# Changing a nanobody's side chains, design by design

The target is a pyridoxamine 5'-phosphate oxidase N-terminal domain-containing protein from an Actinomycetes bacterium.

Target sequence: MSATSALGGAQAAFVERARVARLGTTMLDGTPHVVPVCPVLDLDRIVIASAFDRKIANIRDNPAVCVAFDEYSDDWDHGLFQVIVYGDAYLVESGPEFDRDAALLNEKFPQYAVSAYPIEVGSTVIIEIRIVRVSSFGL

Starting nanobody sequence: QLQLVESGGGLVQAGGSMRLSCAASGSIDDIAIGWHRQAPGKQRELVAAIVDEYTRYDDSVKGRFTISRDNTKNTVYLQMNSLKVEDTAVYYCARLTSLPGLKAYWGQGTQVTVSS

The predicted pose of the binder on its target:
């Protein structure tokens, strides 16, 4: 385990159980781009598998990203939970780092192995987000 | 559902050139599209991808193949130069996505045969 963690215990548990989060990236012209992603928390990093698409193009030009995690219920006094992660994204396309990240992703999301887009070198880009700052609500 | 239709394949001599077309049924703005190929007895592999101005190539085709797009025609192209016998394959274009539950849609592809 890293000696440094940006997430407290409750925040980490919340992020670890999330199946989908929202990844924010920035286009060259400053336009925000937000898409759903399937995240894995690994120490002080968030790991995401991606096709080569808009989010990857955006990260190439600007590695600053955010990831929103939330749970919602209609009980607004007690049912709203949120963690916002701000971080720097790094792209991994092959090698031992790719293999380790792919194993983490396949463990949490075995659906990748039977999907149209399995995690594999040549077609998958792995996004590693180093957590820089965290804000939360309701935790 | 965005539909993609491949065309432009055929027989070509080694060292020759060929351009493939991927015609989309609707707008390709902000859509990532990849050209893939599958040679006999091999798995399908991503050869080139484009989203906006950003492109990516498999190492085996860098410097020989160029992916491009024309958004006014909703078409993506693969220009293949300096063709080699090992480029022989069925070529497919498909929308690239990493969202769970989205199904990849593969057309019939277009055959490229490179003779020595």
């Amino acid at each position: 385990m890293s000696a440094t963690s940006a997430l407290g215990g409750a925040q980490a548990a919340f992020v670890e159980r999330a199946r989908v989060a929202r990844l924010g990236t920035t286009m060259l012209d400053g336009t925000p781009h937000v898409v759903p992603v399937c995240p894995v928390l690994d120490l002080d990093r968030i790991v995401i598998a991606s096709a080569f698409d808009r989010k990857i193009a955006n990260i190439r030009d600007n590695p600053a990203v955010c990831v929103a995690f939330d749970e919602y219920s209609d009980d607004w006094d007690h049912g709203l939970f949120q963690v916002i992660v701000y971080g720097d994204a790094y792209l991994v396309e092959s090698g031992p780092e790719f293999d380790r990240d792919a194993a983490l992703l396949n463990e949490k999301f075995p659906q990748y192995a039977v999907s149209a887009y399995p995690i594999e070198v040549g077609s998958t880009v792995i996004i590693e987000i180093r957590i820089v700052r965290v804000s939360s609500f309701g935790l | 559902q965005l539909q993609l239709v491949e065309s432009g394949g055929g027989l070509v001599q080694a060292g020759g050139s060929m351009r493939l077309s991927c015609a989309a049924s609707g707008s390709i703005d902000d859509i990532a599209i990849g050209w893939h190929r599958q040679a006999p007895g091999k798995q399908r592999e991503l050869v080139a991808a484009i989203v906006d101005e950003y492109t990516r190539y498999d190492d085996s085709v860098k410097g020989r193949f160029t992916i491009s797009r024309d958004n006014t025609k909703n078409t993506v192209y693969l220009q293949m130069n300096s063709l080699k016998v090992e480029d022989t394959a069925v070529y497919y274009c498909a929308r690239l996505t990493s969202l769970p539950g989205l199904k990849a849609y593969w057309g019939q592809g277009t055959q490229v045969t490179v003779s020595s």

All structures and effects on binding described here are computed predictions, not laboratory measurements.

## Design 1

I50V + D52I + L102Y is predicted to bind more weakly than the starting nanobody, which serves as the template until a design surpasses it. In CDR2, binder D52 forms a salt bridge with target R54, and uncharged isoleucine cannot do the same. That may explain the decline, but the variant cannot be placed reliably on the target, so its contacts are unknown.

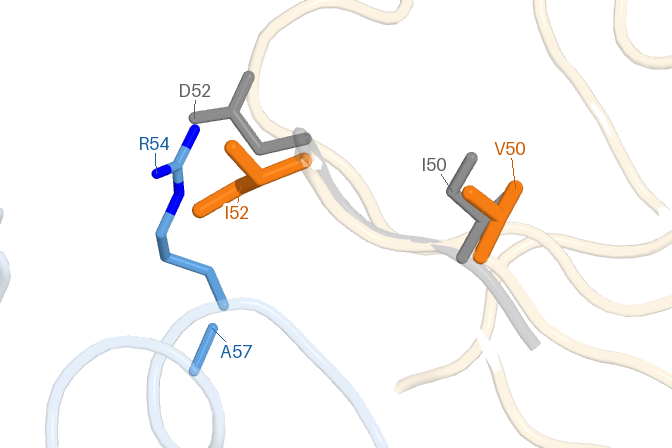
D52I and I50V near target R54 and A57, with old side chains in gray, new ones in orange and target residues in blue. Here and below, any dashes link polar atoms that lie close in one sampled model; the description keeps to bonds found in a majority of the models.

## Design 2

With D52Y + Y54K + T97V, predicted binding is greatly reduced. The changes remove the side chains that form a salt bridge with target R54, hydrogen-bond to target D61 and rest against target Y117. No dependable complex emerges to show which loss matters.

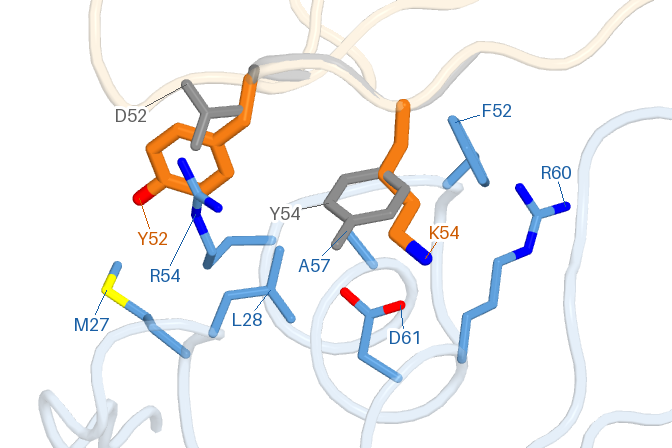
Y54K and D52Y, overlaid on the template's pose, near target R54, A57 and D61.

## Design 3

A49I + T97Y is far inferior by the score. In the template, binder A49 lies against target F52 and binder T97 against target Y117. Larger side chains may crowd these rings, although the new binding geometry is too uncertain to tell.

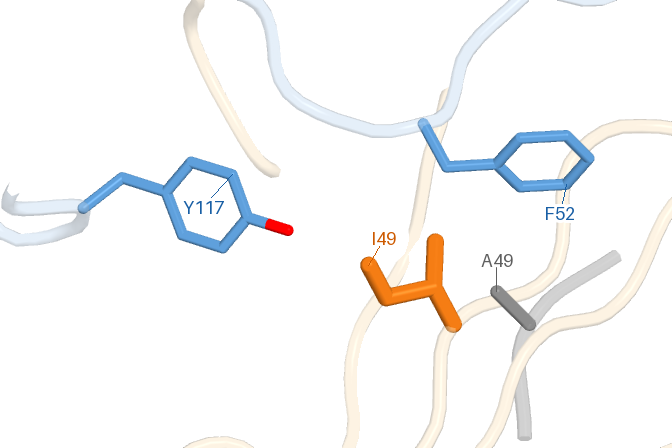
A49I with target F52 and Y117.

## Design 4

A32H + A104Y is much less likely to bind, by the model. The binder's alanines touch target D53 and Y117, respectively. The variant finds no convincing position on the target, perhaps because a ring cannot fit where a methyl group does.

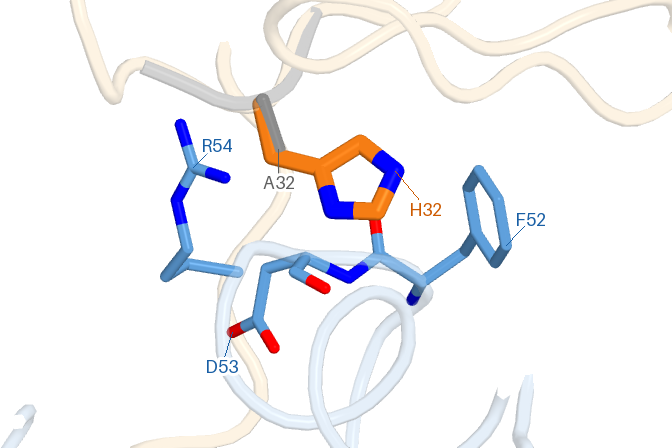
A32H, superimposed on the template's pose, beside target F52, D53 and R54.

## Design 5

A32S + R56K is predicted to bind more tightly and becomes the template. In CDR1, serine keeps alanine's contact with target D53 and adds a hydrogen bond to the backbone of target F52. In CDR2, lysine preserves the packing against target F52 and the salt bridge to target E93, without arginine's close approach to the positive target R60. The added bond, reduced repulsion or both could be responsible.

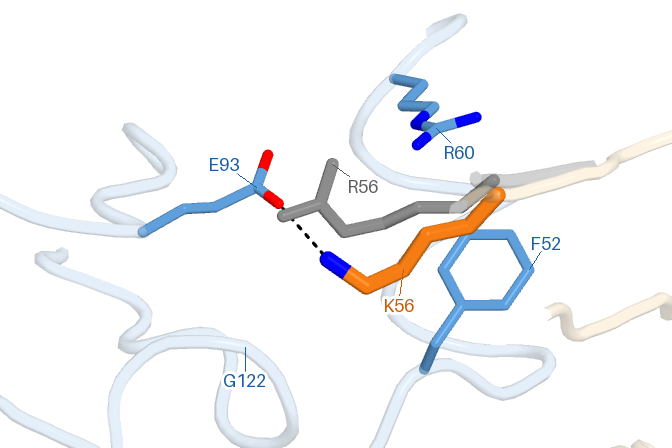
R56K among target F52, R60 and E93.

## Design 6

K56Y + P100M is predicted to bind worse than the new template. Tyrosine still meets target F52 but gives up the salt bridge to target E93, and binder T55 loses its backbone hydrogen bond to target R60. Methionine keeps proline's contact with target C38 and also reaches Q111, apparently without making up the difference.

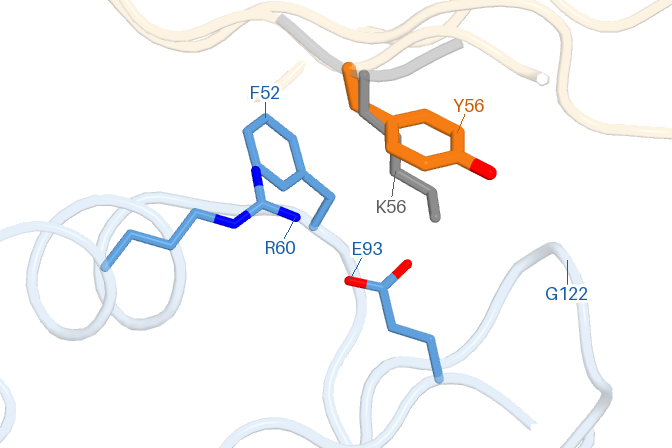
K56Y beside target F52, R60 and E93.

## Design 7

Predicted binding is reduced by Y54S + K56E + L102F. Serine loses tyrosine's packing and hydrogen bond with target D61. Glutamate forms a salt bridge with target R60 but sits near the negative target E93, so repulsion may offset the attraction. The backbone bond from binder T55 also disappears, while binder position 102 only grazes target Y117 with either side chain.

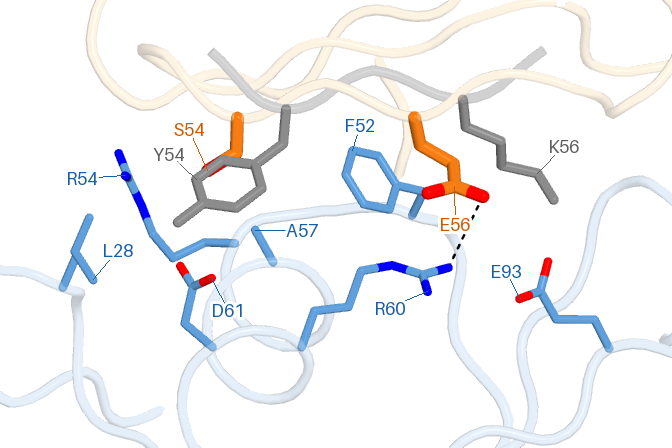
K56E and Y54S with target F52, R60, D61 and E93.

## Design 8

S32H + D52Y + S98L is predicted to bind far more weakly. In the template's CDR3, S98 hydrogen-bonds to target S50, D53 and K55, which leucine's side chain cannot do. The binder also loses the hydroxyl of S32 and the charge of D52. Any of these losses could matter, and the model offers no trustworthy arrangement to inspect.

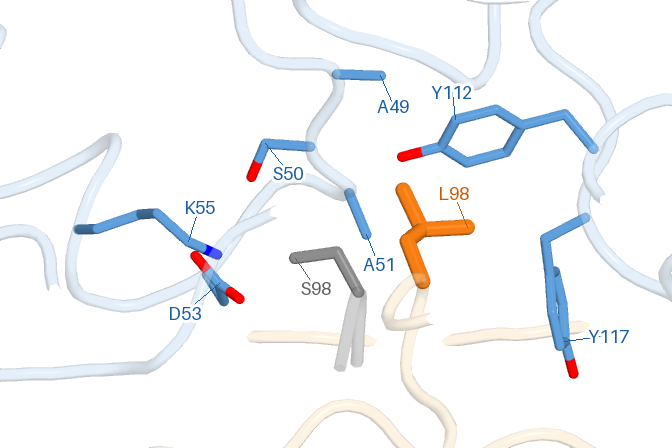
S98L near target S50, D53 and K55.

## Design 9

By the score, Y54D + P100I is far inferior. Aspartate touches target F52 and A57 but lacks tyrosine's hydrogen bond to target D61, and binder T55 no longer bonds to target R60. Isoleucine simply keeps proline's contact with target C38, so there seems to be little compensation for the lost bonds.

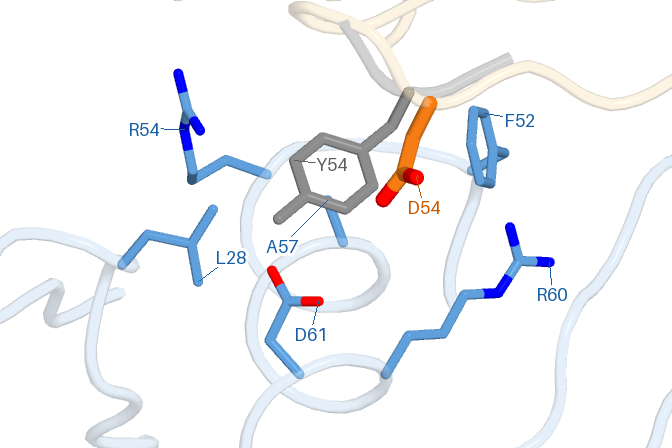
Y54D among target F52, A57, R60 and D61.

## Design 10

I31V + Y54D + L99F is predicted to bind much more tightly, and all three changes enter the template. Where binder L99 meets only target P36, phenylalanine spreads across V20, P36, V37 and C38, a nonpolar patch suited to a broad ring. Binder D54 again gives up target D61, but now forms a salt bridge with target R54. Binder position 31 has no consistent contact before or after.

Elsewhere, binder H36 and L96 engage target Y117 and binder L102 reaches target A49, while binder P100 leaves target C38. Since Y54D also appears in design 9, its value may depend on its companions, or they may supply the gain.

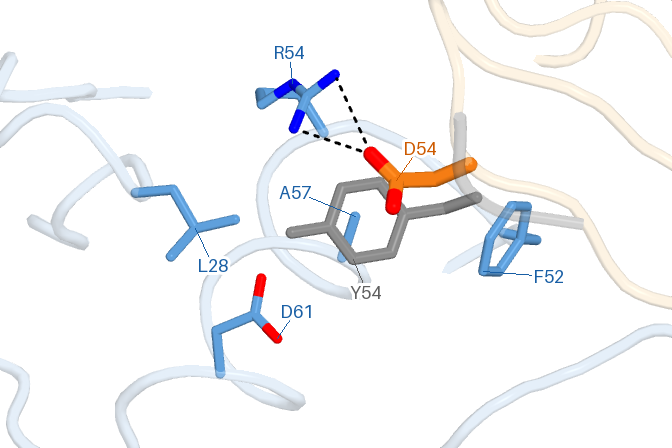
Y54D with target F52, R54 and A57.

## Design 11

K56R + F99L + K103Y sharply reduces predicted binding relative to this template. Binder K103 only brushes target Y117, so the reversions are the likelier causes: leucine removes the ring from the nonpolar patch, and arginine may renew the repulsion with target R60. Without a reliable complex, both explanations remain tentative.

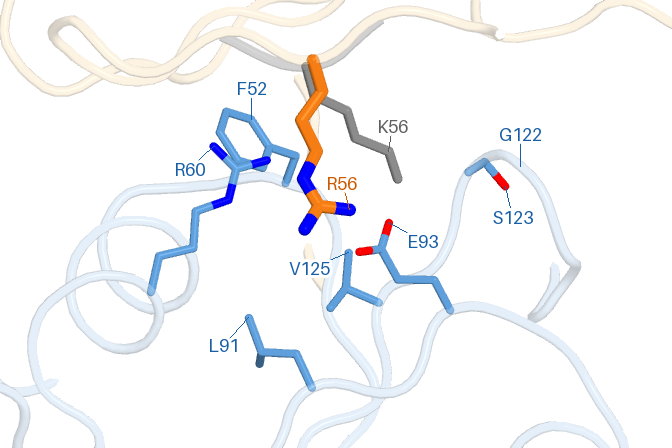
K56R, overlaid on the template's pose, near target F52, R60 and E93.

## Design 12

L102F + K103R + A104V is predicted to bind much worse. The template's L102 now nestles among target A49, S50, Y112, Y117, I119 and T124, with a backbone hydrogen bond to S115. Phenylalanine merely skims target A116 and Y117, suggesting that its rigid ring does not fit this pocket. Valine adds contact with target A116, arginine finds no steady partner, and binder H36 loses its bond to target Y117.

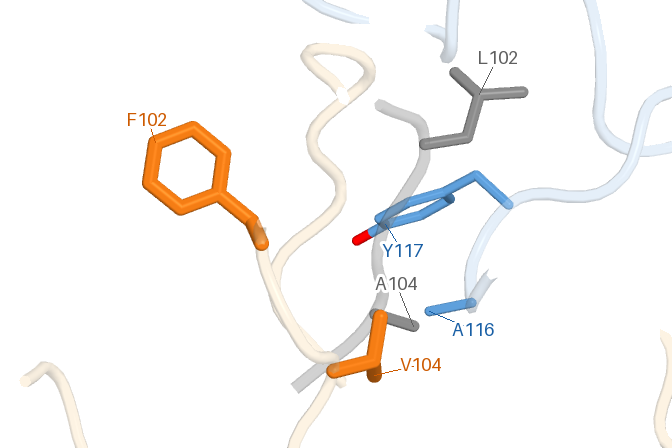
L102F and A104V near target A116 and Y117, with the template laid onto the new pose.

## Design 13

V51Y + T55D makes the nanobody far less likely to bind, by the model. Tyrosine touches target F52, D53 and R54 just as valine does, while aspartate loses the backbone bond to target R60. Binder S32, H36 and D54 also shed contacts, so the extra bulk or charge may disturb the wider fit.

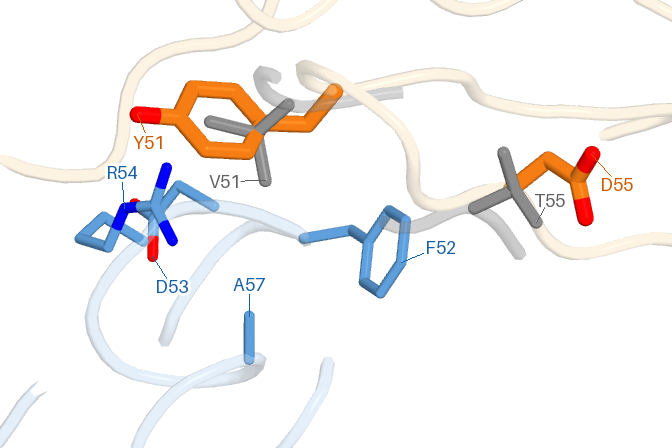
V51Y and T55D beside target F52, D53, R54 and A57.

## Design 14

T55E + L96I is inferior by the score. Glutamate retains the backbone bond to target R60, and isoleucine keeps target Y117 while adding A51. Binder L102 trades target A49 for A51. These modest shifts do not clearly explain the result.

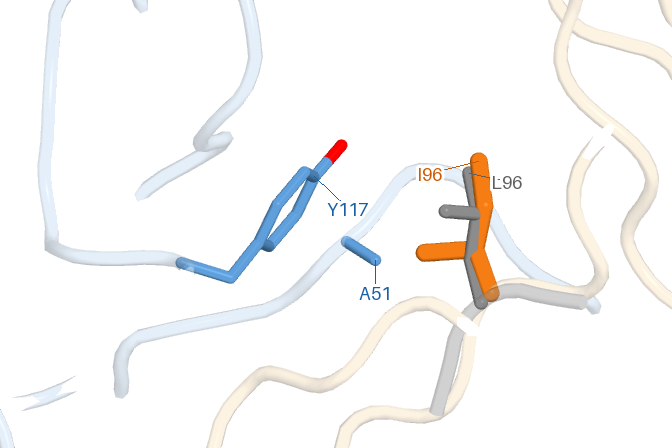
L96I with target A51 and Y117.

## Design 15

For I28L + T97H + F99L, predicted binding is greatly reduced. Of the target's nonpolar patch, binder L99 reaches only P36, which supports a role for the phenylalanine ring. Histidine gains contact with target Y117, but binder H36 and L96 lose theirs. Binder position 28 makes no lasting contact in either form.

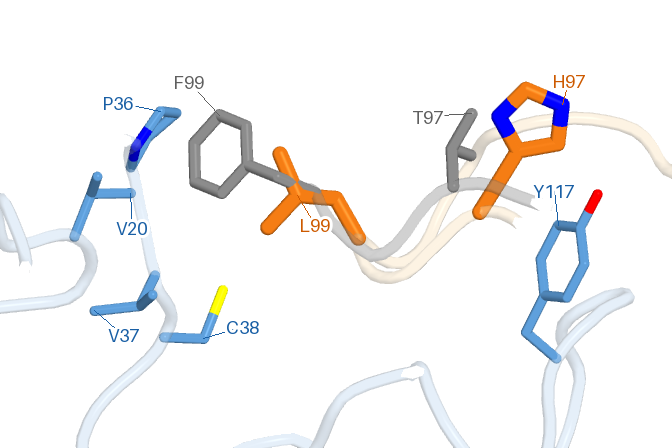
F99L and T97H with target V20, P36, V37, C38 and Y117.

## Design 16

S98A + L102M is predicted to bind far more weakly. Alanine lacks serine's hydroxyl and loses the hydrogen bonds to target S50, D53, K55 and the A51 backbone. Methionine leaves leucine's pocket and hardly reaches target Y117. New packing by binder T97 and P100 appears insufficient to replace these interactions.

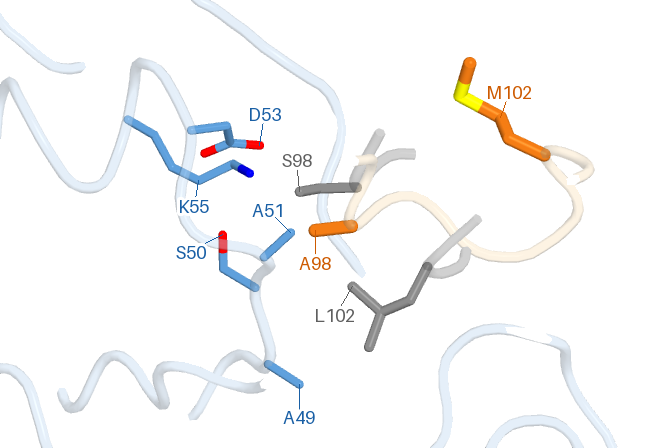
L102M and S98A near target A49, S50, D53 and K55, with the template laid onto the new pose.

## Design 17

S32Q + F99G is predicted to bind much worse. Glutamine bonds to the target backbone at R54 instead of F52, and glycine leaves the nonpolar patch nearly bare of contact from position 99. Binder L102 also loses its hold on target S115 and I119, possibly because glycine loosens CDR3.

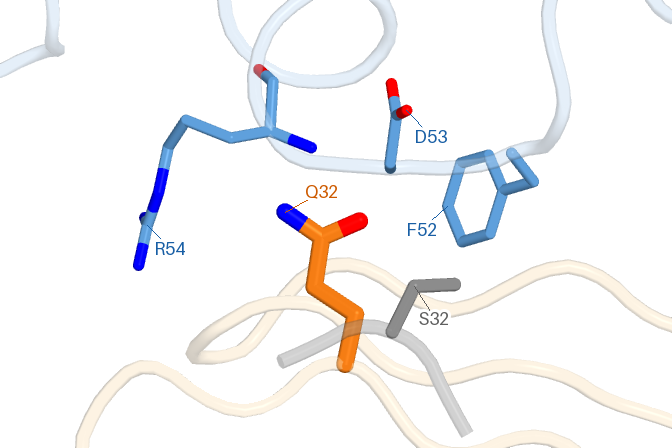
S32Q beside target F52, D53 and R54.

## What the predictions favor

Design 10 is the best overall, carrying I31V + A32S + Y54D + R56K + L99F. It is predicted to bind far better than the starting nanobody, and its interface is modelled with confidence.

Final sequence: QLQLVESGGGLVQAGGSMRLSCAASGSIDDVSIGWHRQAPGKQRELVAAIVDEDTKYDDSVKGRFTISRDNTKNTVYLQMNSLKVEDTAVYYCARLTSFPGLKAYWGQGTQVTVSS

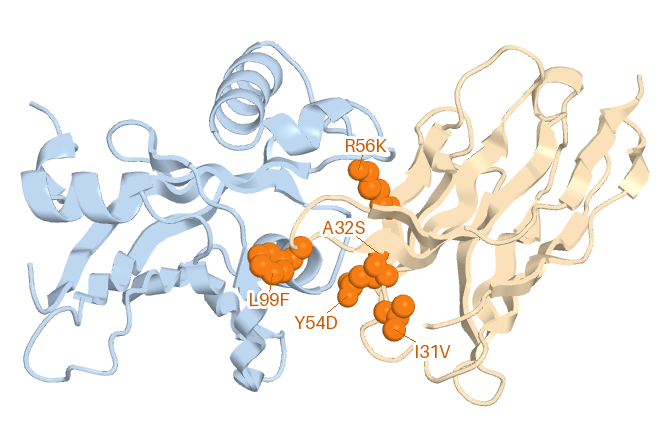
The final complex, with the target in pale blue, the binder in pale orange and side chains that differ from the start as orange spheres.

In the binder's CDR3, the predictions favor a small hydroxyl side chain at 98 for target S50, D53 and K55, an aromatic ring at 99 for the patch around target P36, and leucine at 102 for the pocket lined by target Y112 and I119. Binder L96 and A104, with framework H36 and W106, surround target Y117.

In CDR1 and CDR2, they favor compact binder residues S32, A49 and V51 against the target stretch from F52 to R54. Charges are complementary: binder D30, D52 and D54 pair with target R54, and binder K56 with target E93. The backbone of binder T55 holds target R60.

The predictions argue against added bulk at binder positions 32, 49, 51 and 104, removing the charge at 52 or 56, shrinking F99, and replacing S98 or L102. Because every design combines changes, these preferences are inferences about side chains working together.